# Reshaping a minibinder for a NinB family protein, swap by swap

The target, a NinB family protein from Rhizobiaceae (possibly a single domain of it): MANDSAFFVIDSMEKRRAAVEFVARIASNPIMSVEVKPHRRSRSVAQNRLYWMWIHVLAEHTGYDEQELHLYFREHFLGYEPIIIREKRVFTLKSTTELTVRQFTDYLNRIGRVAYFLEVTLPYPDEADFALNNKGEPMN

The starting design, a 90-residue minibinder: MTRDEVMENARFLMGDLGFALRKQRERRARGEHRESRPRRRFFRLLIRLGRILVPAAIREAREVDDPDDKREFREQARFIRRAARDLARQ

Folding the sequences together gives this model.
């Protein structure tokens, strides 16, 4: 059995019950772990696709490559965060993969304002072959 | 343009100009001395935006009471003017 993990989002009594029933059935062989954390909605696939589409358009208009702009926006809007390397604290540029849906929406809005100021038209969700709901999720 | 809009747009333009100059310096250090046509057009846009924002920041610096804001508007205007001039010489 190659993949025996389970993931539950506890947003209802039904989901809670299902998670409890699953844990109750776990055998001690193999040794299993159970992890419970506050659920945070990570950035969506749609938001990430929109971001790279915006990066592409901006790269065409500015003459910079996409990775240069990706680093620029992270440095300008996200900043640096500490990490531990060989037991030393080193500051590294914050990753977009760490952003929640709300944080990513704010990030995109800031980039949109830069684009507007630079007279660059960016595609919005409907123009990018998908739509986002009020939470920044695709509407399929 | 409101005072807050001048402050925010000037901060963005400072970032854009700083990025452009830094990347130009890096390209020249590796022997790439010609700017592409899209990048030259982008530089002209940044310079044009500076011609709008520098006078606006100078005006706000004269009118605002807060000494920290006054100093920031002056610093923004000075940086943008110098950076745009440096970019234009290229």
């Amino acid at each position: 059995m190659a993949n025996d993990s389970a993931f539950f989002v506890i947003d209802s009594m039904e989901k809670r019950r299902a998670a409890v029933e699953f844990v109750a059935r776990i055998a001690s062989n193999p040794i299993m772990s159970v992890e419970v954390k506050p659920h945070r909605r990570s950035r969506s696939v749609a938001q990430n696709r929109l971001y790279w589409m915006w990066i592409h358009v901006l790269a065409e208009h500015t003459g910079y490559d996409e990775q240069e702009l990706h680093l620029y926006f992270r440095e300008h809007f996200l900043g640096y965060e500490p990490i531990i390397i060989r037991e030393k604290r080193v500051f590294t540029l914050k990753s977009t993969t760490e952003l929640t849906v709300r944080q990513f929406t704010d990030y995109l809005n800031r980039i949109g304002r830069v684009a507007y100021f630079l007279e660059v038209t960016l595609p919005y969700p409907d123009e990018a072959d998908f739509a986002l709901n009020n939470k920044g999720e695709p509407m399929n | 343009m409101t005072r807050d809009e001048v402050m925010e747009n000037a901060r963005f333009l400072m970032g854009d100009l700083g990025f452009a100059l830094r990347k130009q310096r890096e390209r020249r250090a590796r022997g790439e001395h010609r700017e592409s046509r899209p990048r030259r057009r982008f530089f002209r846009l940044l310079i044009r935006l500076g011609r709008i924002l520098v006078p606006a920041a100078i005006r706000e610096a004269r009118e605002v009471d807060d000494p920290d804001d006054k100093r920031e508007f002056r610093e923004q205007a000075r940086f943008i003017r110098r950076a745009a001039r440096d970019l234009a010489r290229q």

The site is mostly helical. One stretch of the target, from E60 to F77, mixes acidic residues such as E68 and E75 with aromatic ones such as Y64 and Y72. Another supplies R113, the hydrophobic V114, F117 and L118, and the acidic loop residue E119.

All structures here are computer models, and all binding outcomes are predictions drawn from them, not measurements. Each mutant was built on the current lead, meaning the best design up to that point, and compared with it. The starting design was the first lead.

## L45P

Binder L45 sat in helix 2. The starting design could not be placed reliably on the target, so none of its residues had contacts worth trusting.

Judged against the current lead, the L45P mutant's predicted hold on the target was looser. Its placement was also uncertain. Proline lacks the backbone NH that a helix needs for hydrogen bonding, so the swap may have disturbed the binder's own fold.

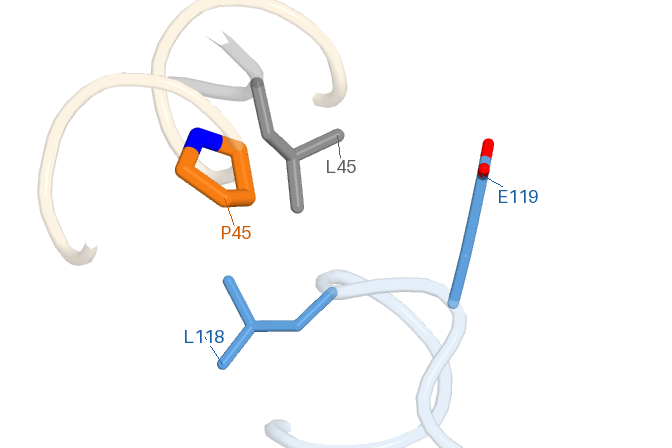
L45P near target L118 and E119, with the old side chain in gray, the new one in orange and target residues in blue. Here and below, any dashes link polar atoms that lie close in one sampled model; a bond that most other predictions lack is treated as absent in the text.

## L46S

The next residue along helix 2, L46, went from a hydrophobic leucine to a small, polar serine.

In the models, this mutant seemed to bind less strongly than the current lead. There was no dependable pose to explain why, though serine offers less surface to bury and is a poorer helix former.

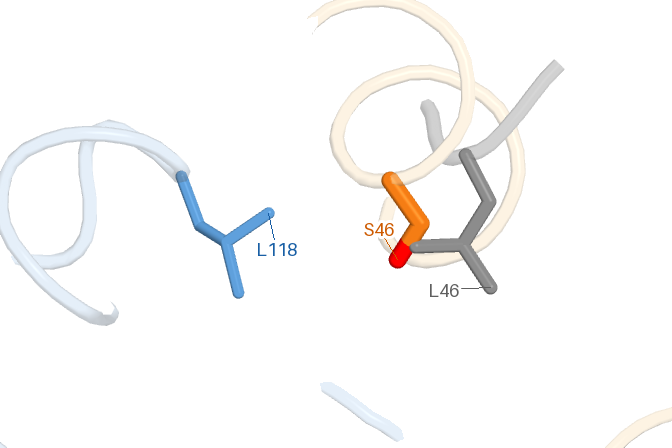
L46S with target L118.

## R48D

This swap reversed the charge at binder position 48, in helix 2.

The mutant was predicted to be a worse binder than the current lead. Its position on the target remained unresolved, but an added negative charge could plausibly be unwelcome at a site with several glutamates.

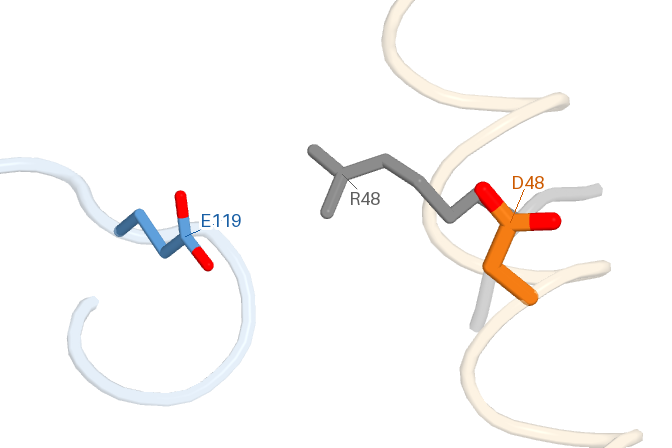
R48D with target E119.

## R22K

In helix 1, binder R22 became lysine, another long, positively charged residue.

The modeled hold was neither clearly firmer nor looser than the current lead's. A conservative swap might well change little, although two uncertain poses say little about the position itself.

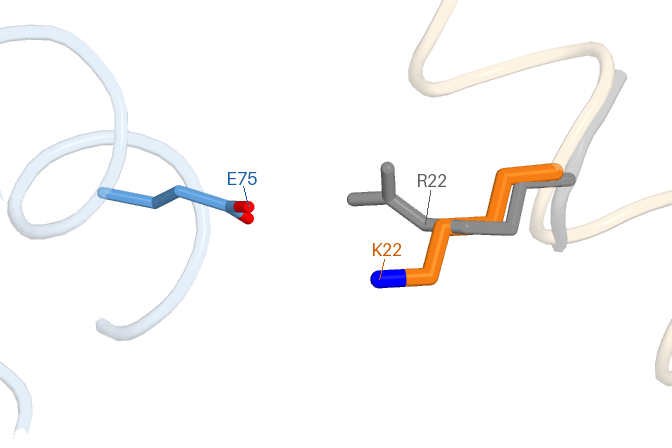
R22K with target E75.

## F12E

Binder F12, an aromatic residue in helix 1, became a negatively charged glutamate.

The prediction was that F12E bound less strongly than the current lead. With no settled pose, the cost of losing the ring could not be separated from that of adding the charge.

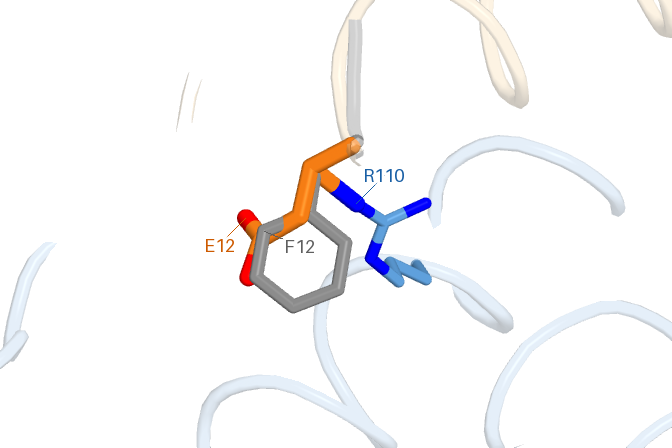
F12E with target R110, with the old binder overlaid on the new pose.

## S36Y

Binder S36, in the loop between helices 1 and 2, was replaced by a much larger tyrosine.

This mutant was computed to be a worse binder than the current lead. It had no reliable contacts, and the reason for the drop was unclear.

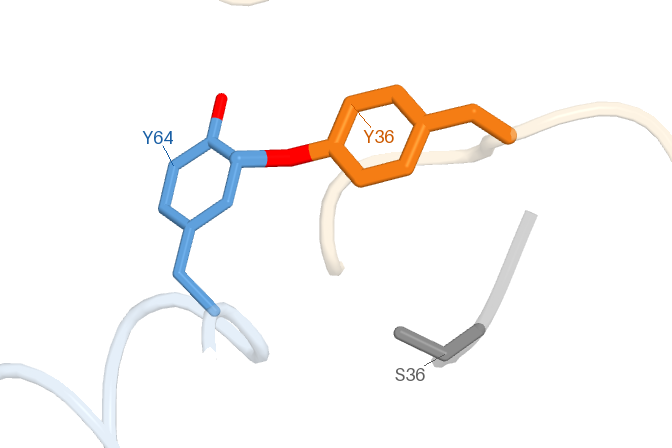
S36Y with target Y64, with the old binder superimposed on the new pose.

## F43A

This swap trimmed binder F43, in helix 2, to a methyl group.

Compared with the current lead, the predicted hold was about the same. The ring seemed to contribute little in a design whose placement was still undecided.

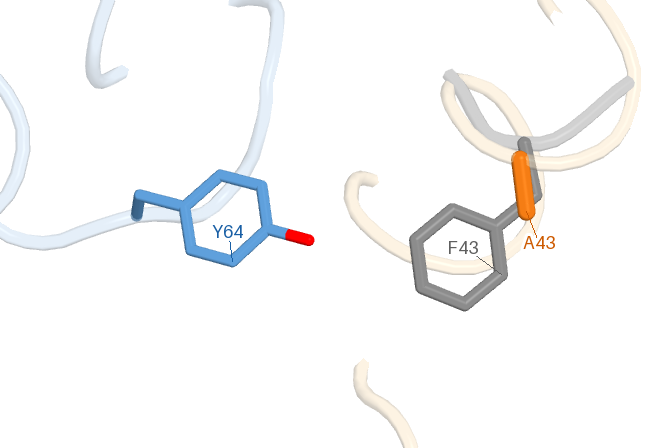
F43A with target Y64.

## L13A

A similar trim shortened binder L13, in helix 1, to alanine.

The models suggested that L13A bound less strongly than the current lead, which was still the starting design. The lost hydrophobic bulk may have mattered to the fold or to the interface, and the uncertain pose could not distinguish the two.

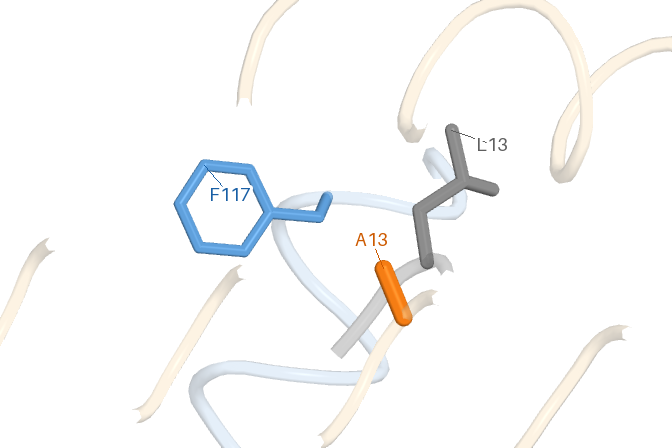
L13A with target F117.

## D16M

Binder D16 placed a short, negatively charged side chain on helix 1, with no established partner on the target. Methionine is longer, flexible and uncharged.

The D16M mutant was predicted to be a far better binder, and it became the current lead. The complex now had a credible pose, in which M16 lay against target Y72 and also hydrogen-bonded to it through the backbone. Burying a carboxylate means stripping away its water, so aspartate may have kept this face of the helix from settling onto the target.

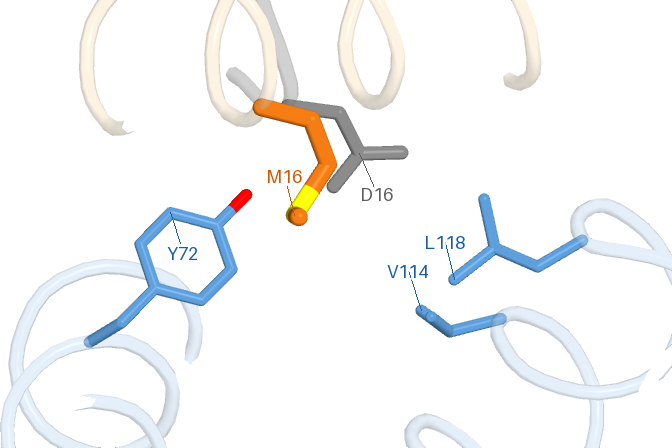
D16M with target Y72, V114 and L118.

## R27S

Binder R27, farther along helix 1, only grazed target Y64 and E68 before it was swapped for serine.

Judged against the current lead, the mutant's computed hold was essentially unchanged, and the swap was not kept. S27 had no lasting contact with the target, while binder R39 picked up a salt bridge to E68. Position 27 was probably too peripheral to matter much.

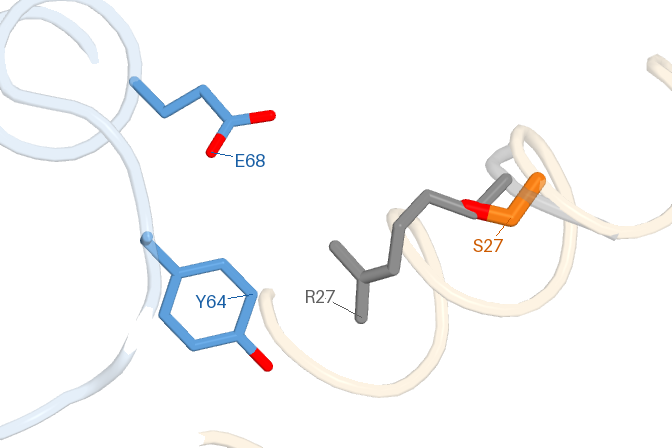
R27S with target Y64 and E68.

## F19R

Binder F19, in helix 1, nestled against target Y64, E68 and Y72. The swap exchanged its ring for a charged arginine.

This mutant appeared in the models to bind far less strongly than the current lead. R19 still touched Y72 and formed a salt bridge with target E75, but it gave up Y64 and E68. Binder R22 lost its own bridge to E75, and binder L13 lost contact with target F117. The likely reading is that arginine merely took over a neighbor's partner while sacrificing the fit of a ring among tyrosines.

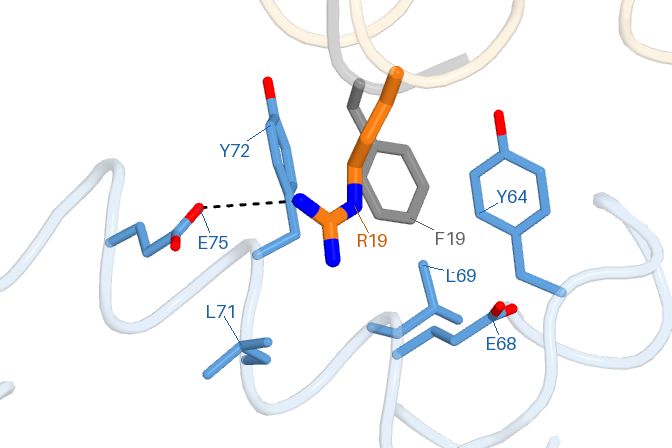
F19R with target Y64, E68, L69, L71, Y72 and E75.

## L49K

Binder L49, in helix 2, rested on target F117 and was swapped for lysine.

The mutant was predicted to be a better binder and took over as the current lead, carrying D16M+L49K. K49 kept the contact with F117, added a hydrogen bond to its backbone, and reached target E119 to form a salt bridge. Binder E8 and F12 also came into contact with target R113, while F12 left L118.

Lysine probably suited this spot because its hydrocarbon stem could do some of leucine's work while its charged tip served the polar groups just beyond.

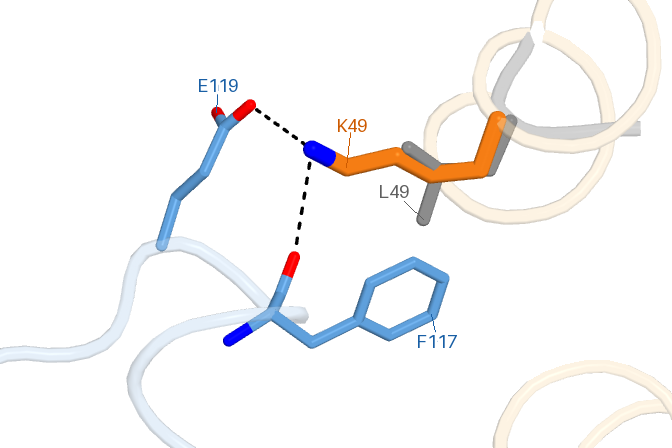
L49K with target F117 and E119.

## N9G

Binder N9, in helix 1, also leaned on target F117. Glycine removed its side chain altogether.

The predicted hold was neither firmer nor looser than the current lead's, so N9 stayed. G9 only brushed F117, which suggested that the asparagine's contact had been worth little.

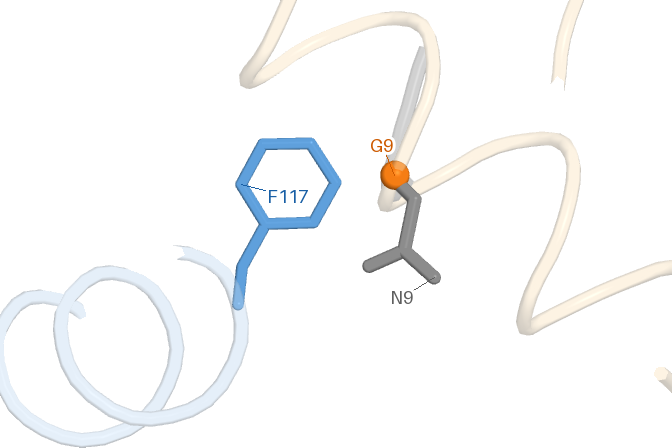
N9G with target F117.

## F12N

In the current lead, binder F12 lay among target F77, R113, V114 and F117. This swap put a small, neutral, polar asparagine there.

The mutant was modeled as binding more strongly, and D16M+L49K+F12N became the current lead. N12 hydrogen-bonded to target H76 and kept the contact with V114. Meanwhile, binder M16 gained contacts with target V114, F117 and L118.

The smaller residue may have let helix 1 seat M16 more snugly while adding a hydrogen bond of its own. Removing the ring was not a general recipe, since F12E had fared worse. Glutamate's charge might explain the difference, though it was tested in the starting design, without the later swaps.

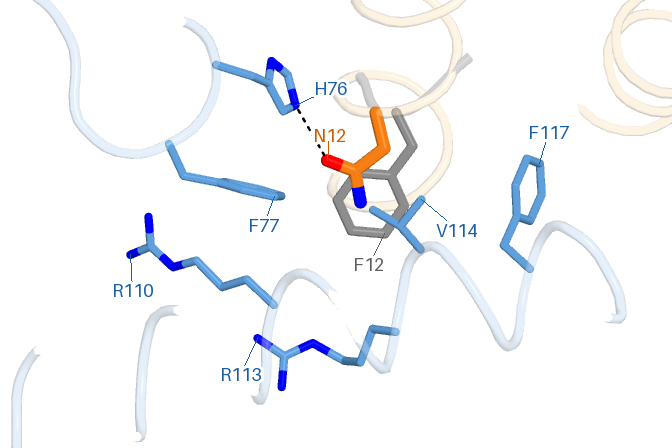
F12N with target H76, F77, R110, R113, V114 and F117.

## P38F

Binder P38, near the start of helix 2, skimmed target E60, H61, T62 and G63. It was replaced by phenylalanine.

This mutant was predicted to be about as good a binder as the current lead and was not carried forward. F38 skimmed the same residues, apparently finding nowhere to bury its ring.

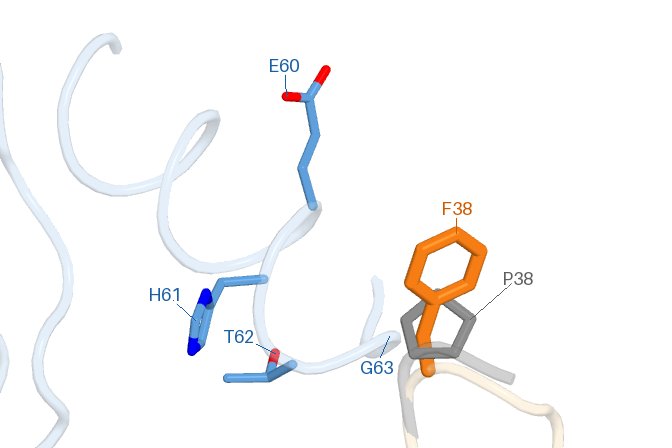
P38F with target E60, H61, T62 and G63.

## K23A

Binder K23, in helix 1, lay along target Y64 and E68 and formed a salt bridge with E68. The swap cut it back to alanine.

Against the current lead, the modeled hold was much the same, and K23 was retained. A23 lost the bridge and kept only a faint contact with Y64. Salt bridges open to water often add little, and alanine's preference for helices may have offset a small loss.

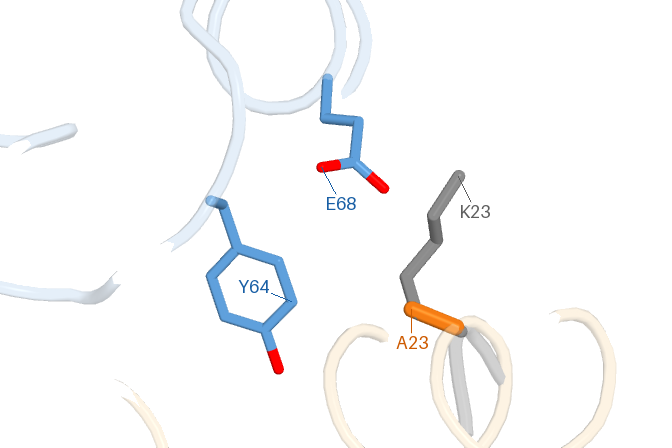
K23A with target Y64 and E68.

## P38R

Binder P38, with its light contacts along target E60 to G63, was this time swapped for arginine.

The mutant seemed in the models to bind about as strongly as the current lead, which stayed in place. R38 lay against E60 and G63 and made a salt bridge with E60. Since proline, phenylalanine and arginine all fared alike, this position probably sat at a tolerant edge of the interface.

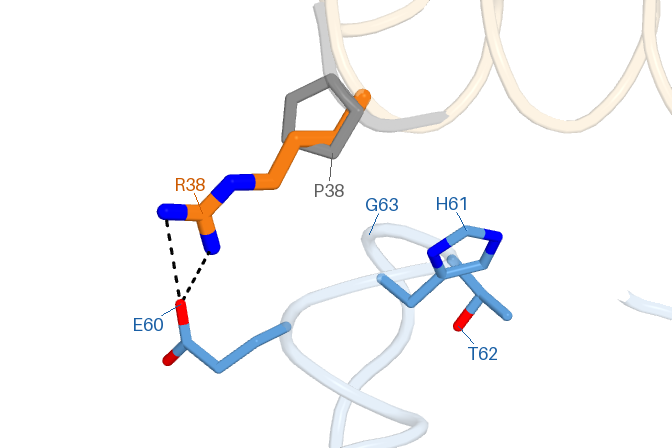
P38R with target E60, H61, T62 and G63.

## M16H

Binder M16 now touched target Y72, V114, F117 and L118, and its backbone hydrogen-bonded to Y72. It was swapped for histidine.

The M16H mutant was predicted to be roughly as good a binder as the current lead, so methionine stayed. H16 kept the backbone bond and the contacts with Y72, V114 and L118, but not F117. Its side chain added a hydrogen bond to Y72, as did the backbone of binder G15. Elsewhere, binder L13 lost target F117 and binder F42 lost target L118.

The polar gains may have balanced the lost packing. Unlike the original aspartate, both methionine and histidine can fill this space without carrying a charge.

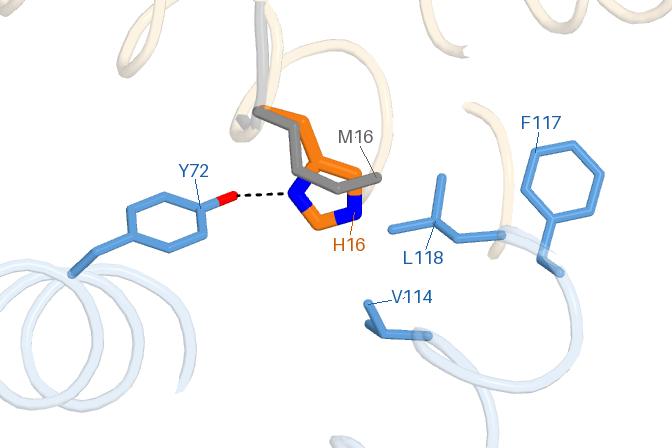
M16H with target Y72, V114, F117 and L118.

## The resulting design

The best design overall was D16M+L49K+F12N: MTRDEVMENARNLMGMLGFALRKQRERRARGEHRESRPRRRFFRLLIRKGRILVPAAIREAREVDDPDDKREFREQARFIRRAARDLARQ

It was predicted to bind far better than the starting design, and its interface was modeled with confidence.

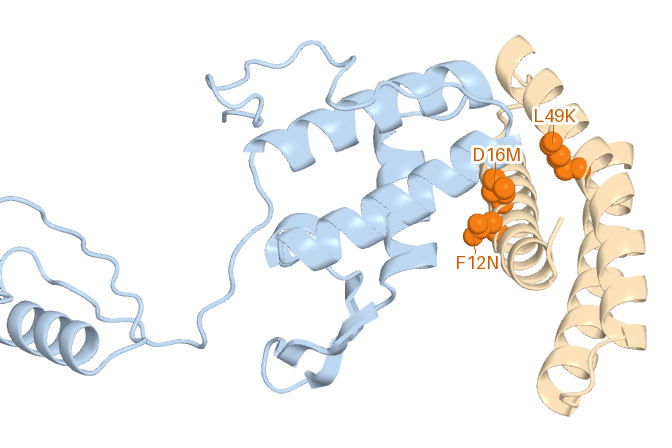
The whole final complex, with the target in pale blue, the binder in pale orange and the side chains that differ from the start as orange spheres.

## What this target wants from a binder

The predictions favor an uncharged core on binder helix 1. Position 16 needs a sizable side chain, methionine or histidine, against target Y72, V114 and L118. Position 19 did far better with phenylalanine among Y64, E68, L69 and Y72 than with arginine. At position 12, the models prefer a small, neutral asparagine that can hydrogen-bond to H76.

Hydrophobic support around target F117 and L118 also looks worth keeping. In the final model, binder L13 and L53 touched F117, while binder F42 and L45 touched L118. In hindsight, that may help explain the predicted losses from L13A and L45P.

Positive charge is favored near target E119. Binder K49 and R48 both formed salt bridges with it, which fits the gain from L49K and the loss from R48D. Other salt bridges were less useful: removing the one at position 23 or adding one at 38 left predicted binding about the same. Positions 9 and 27 also tolerated smaller residues.

The models argue against acidic residues at binder positions 12, 16 and 48, proline at 45, and trading the ring at 19 for a charge. Serine at 46 and tyrosine at 36 were also disfavored, though only in designs whose poses were uncertain.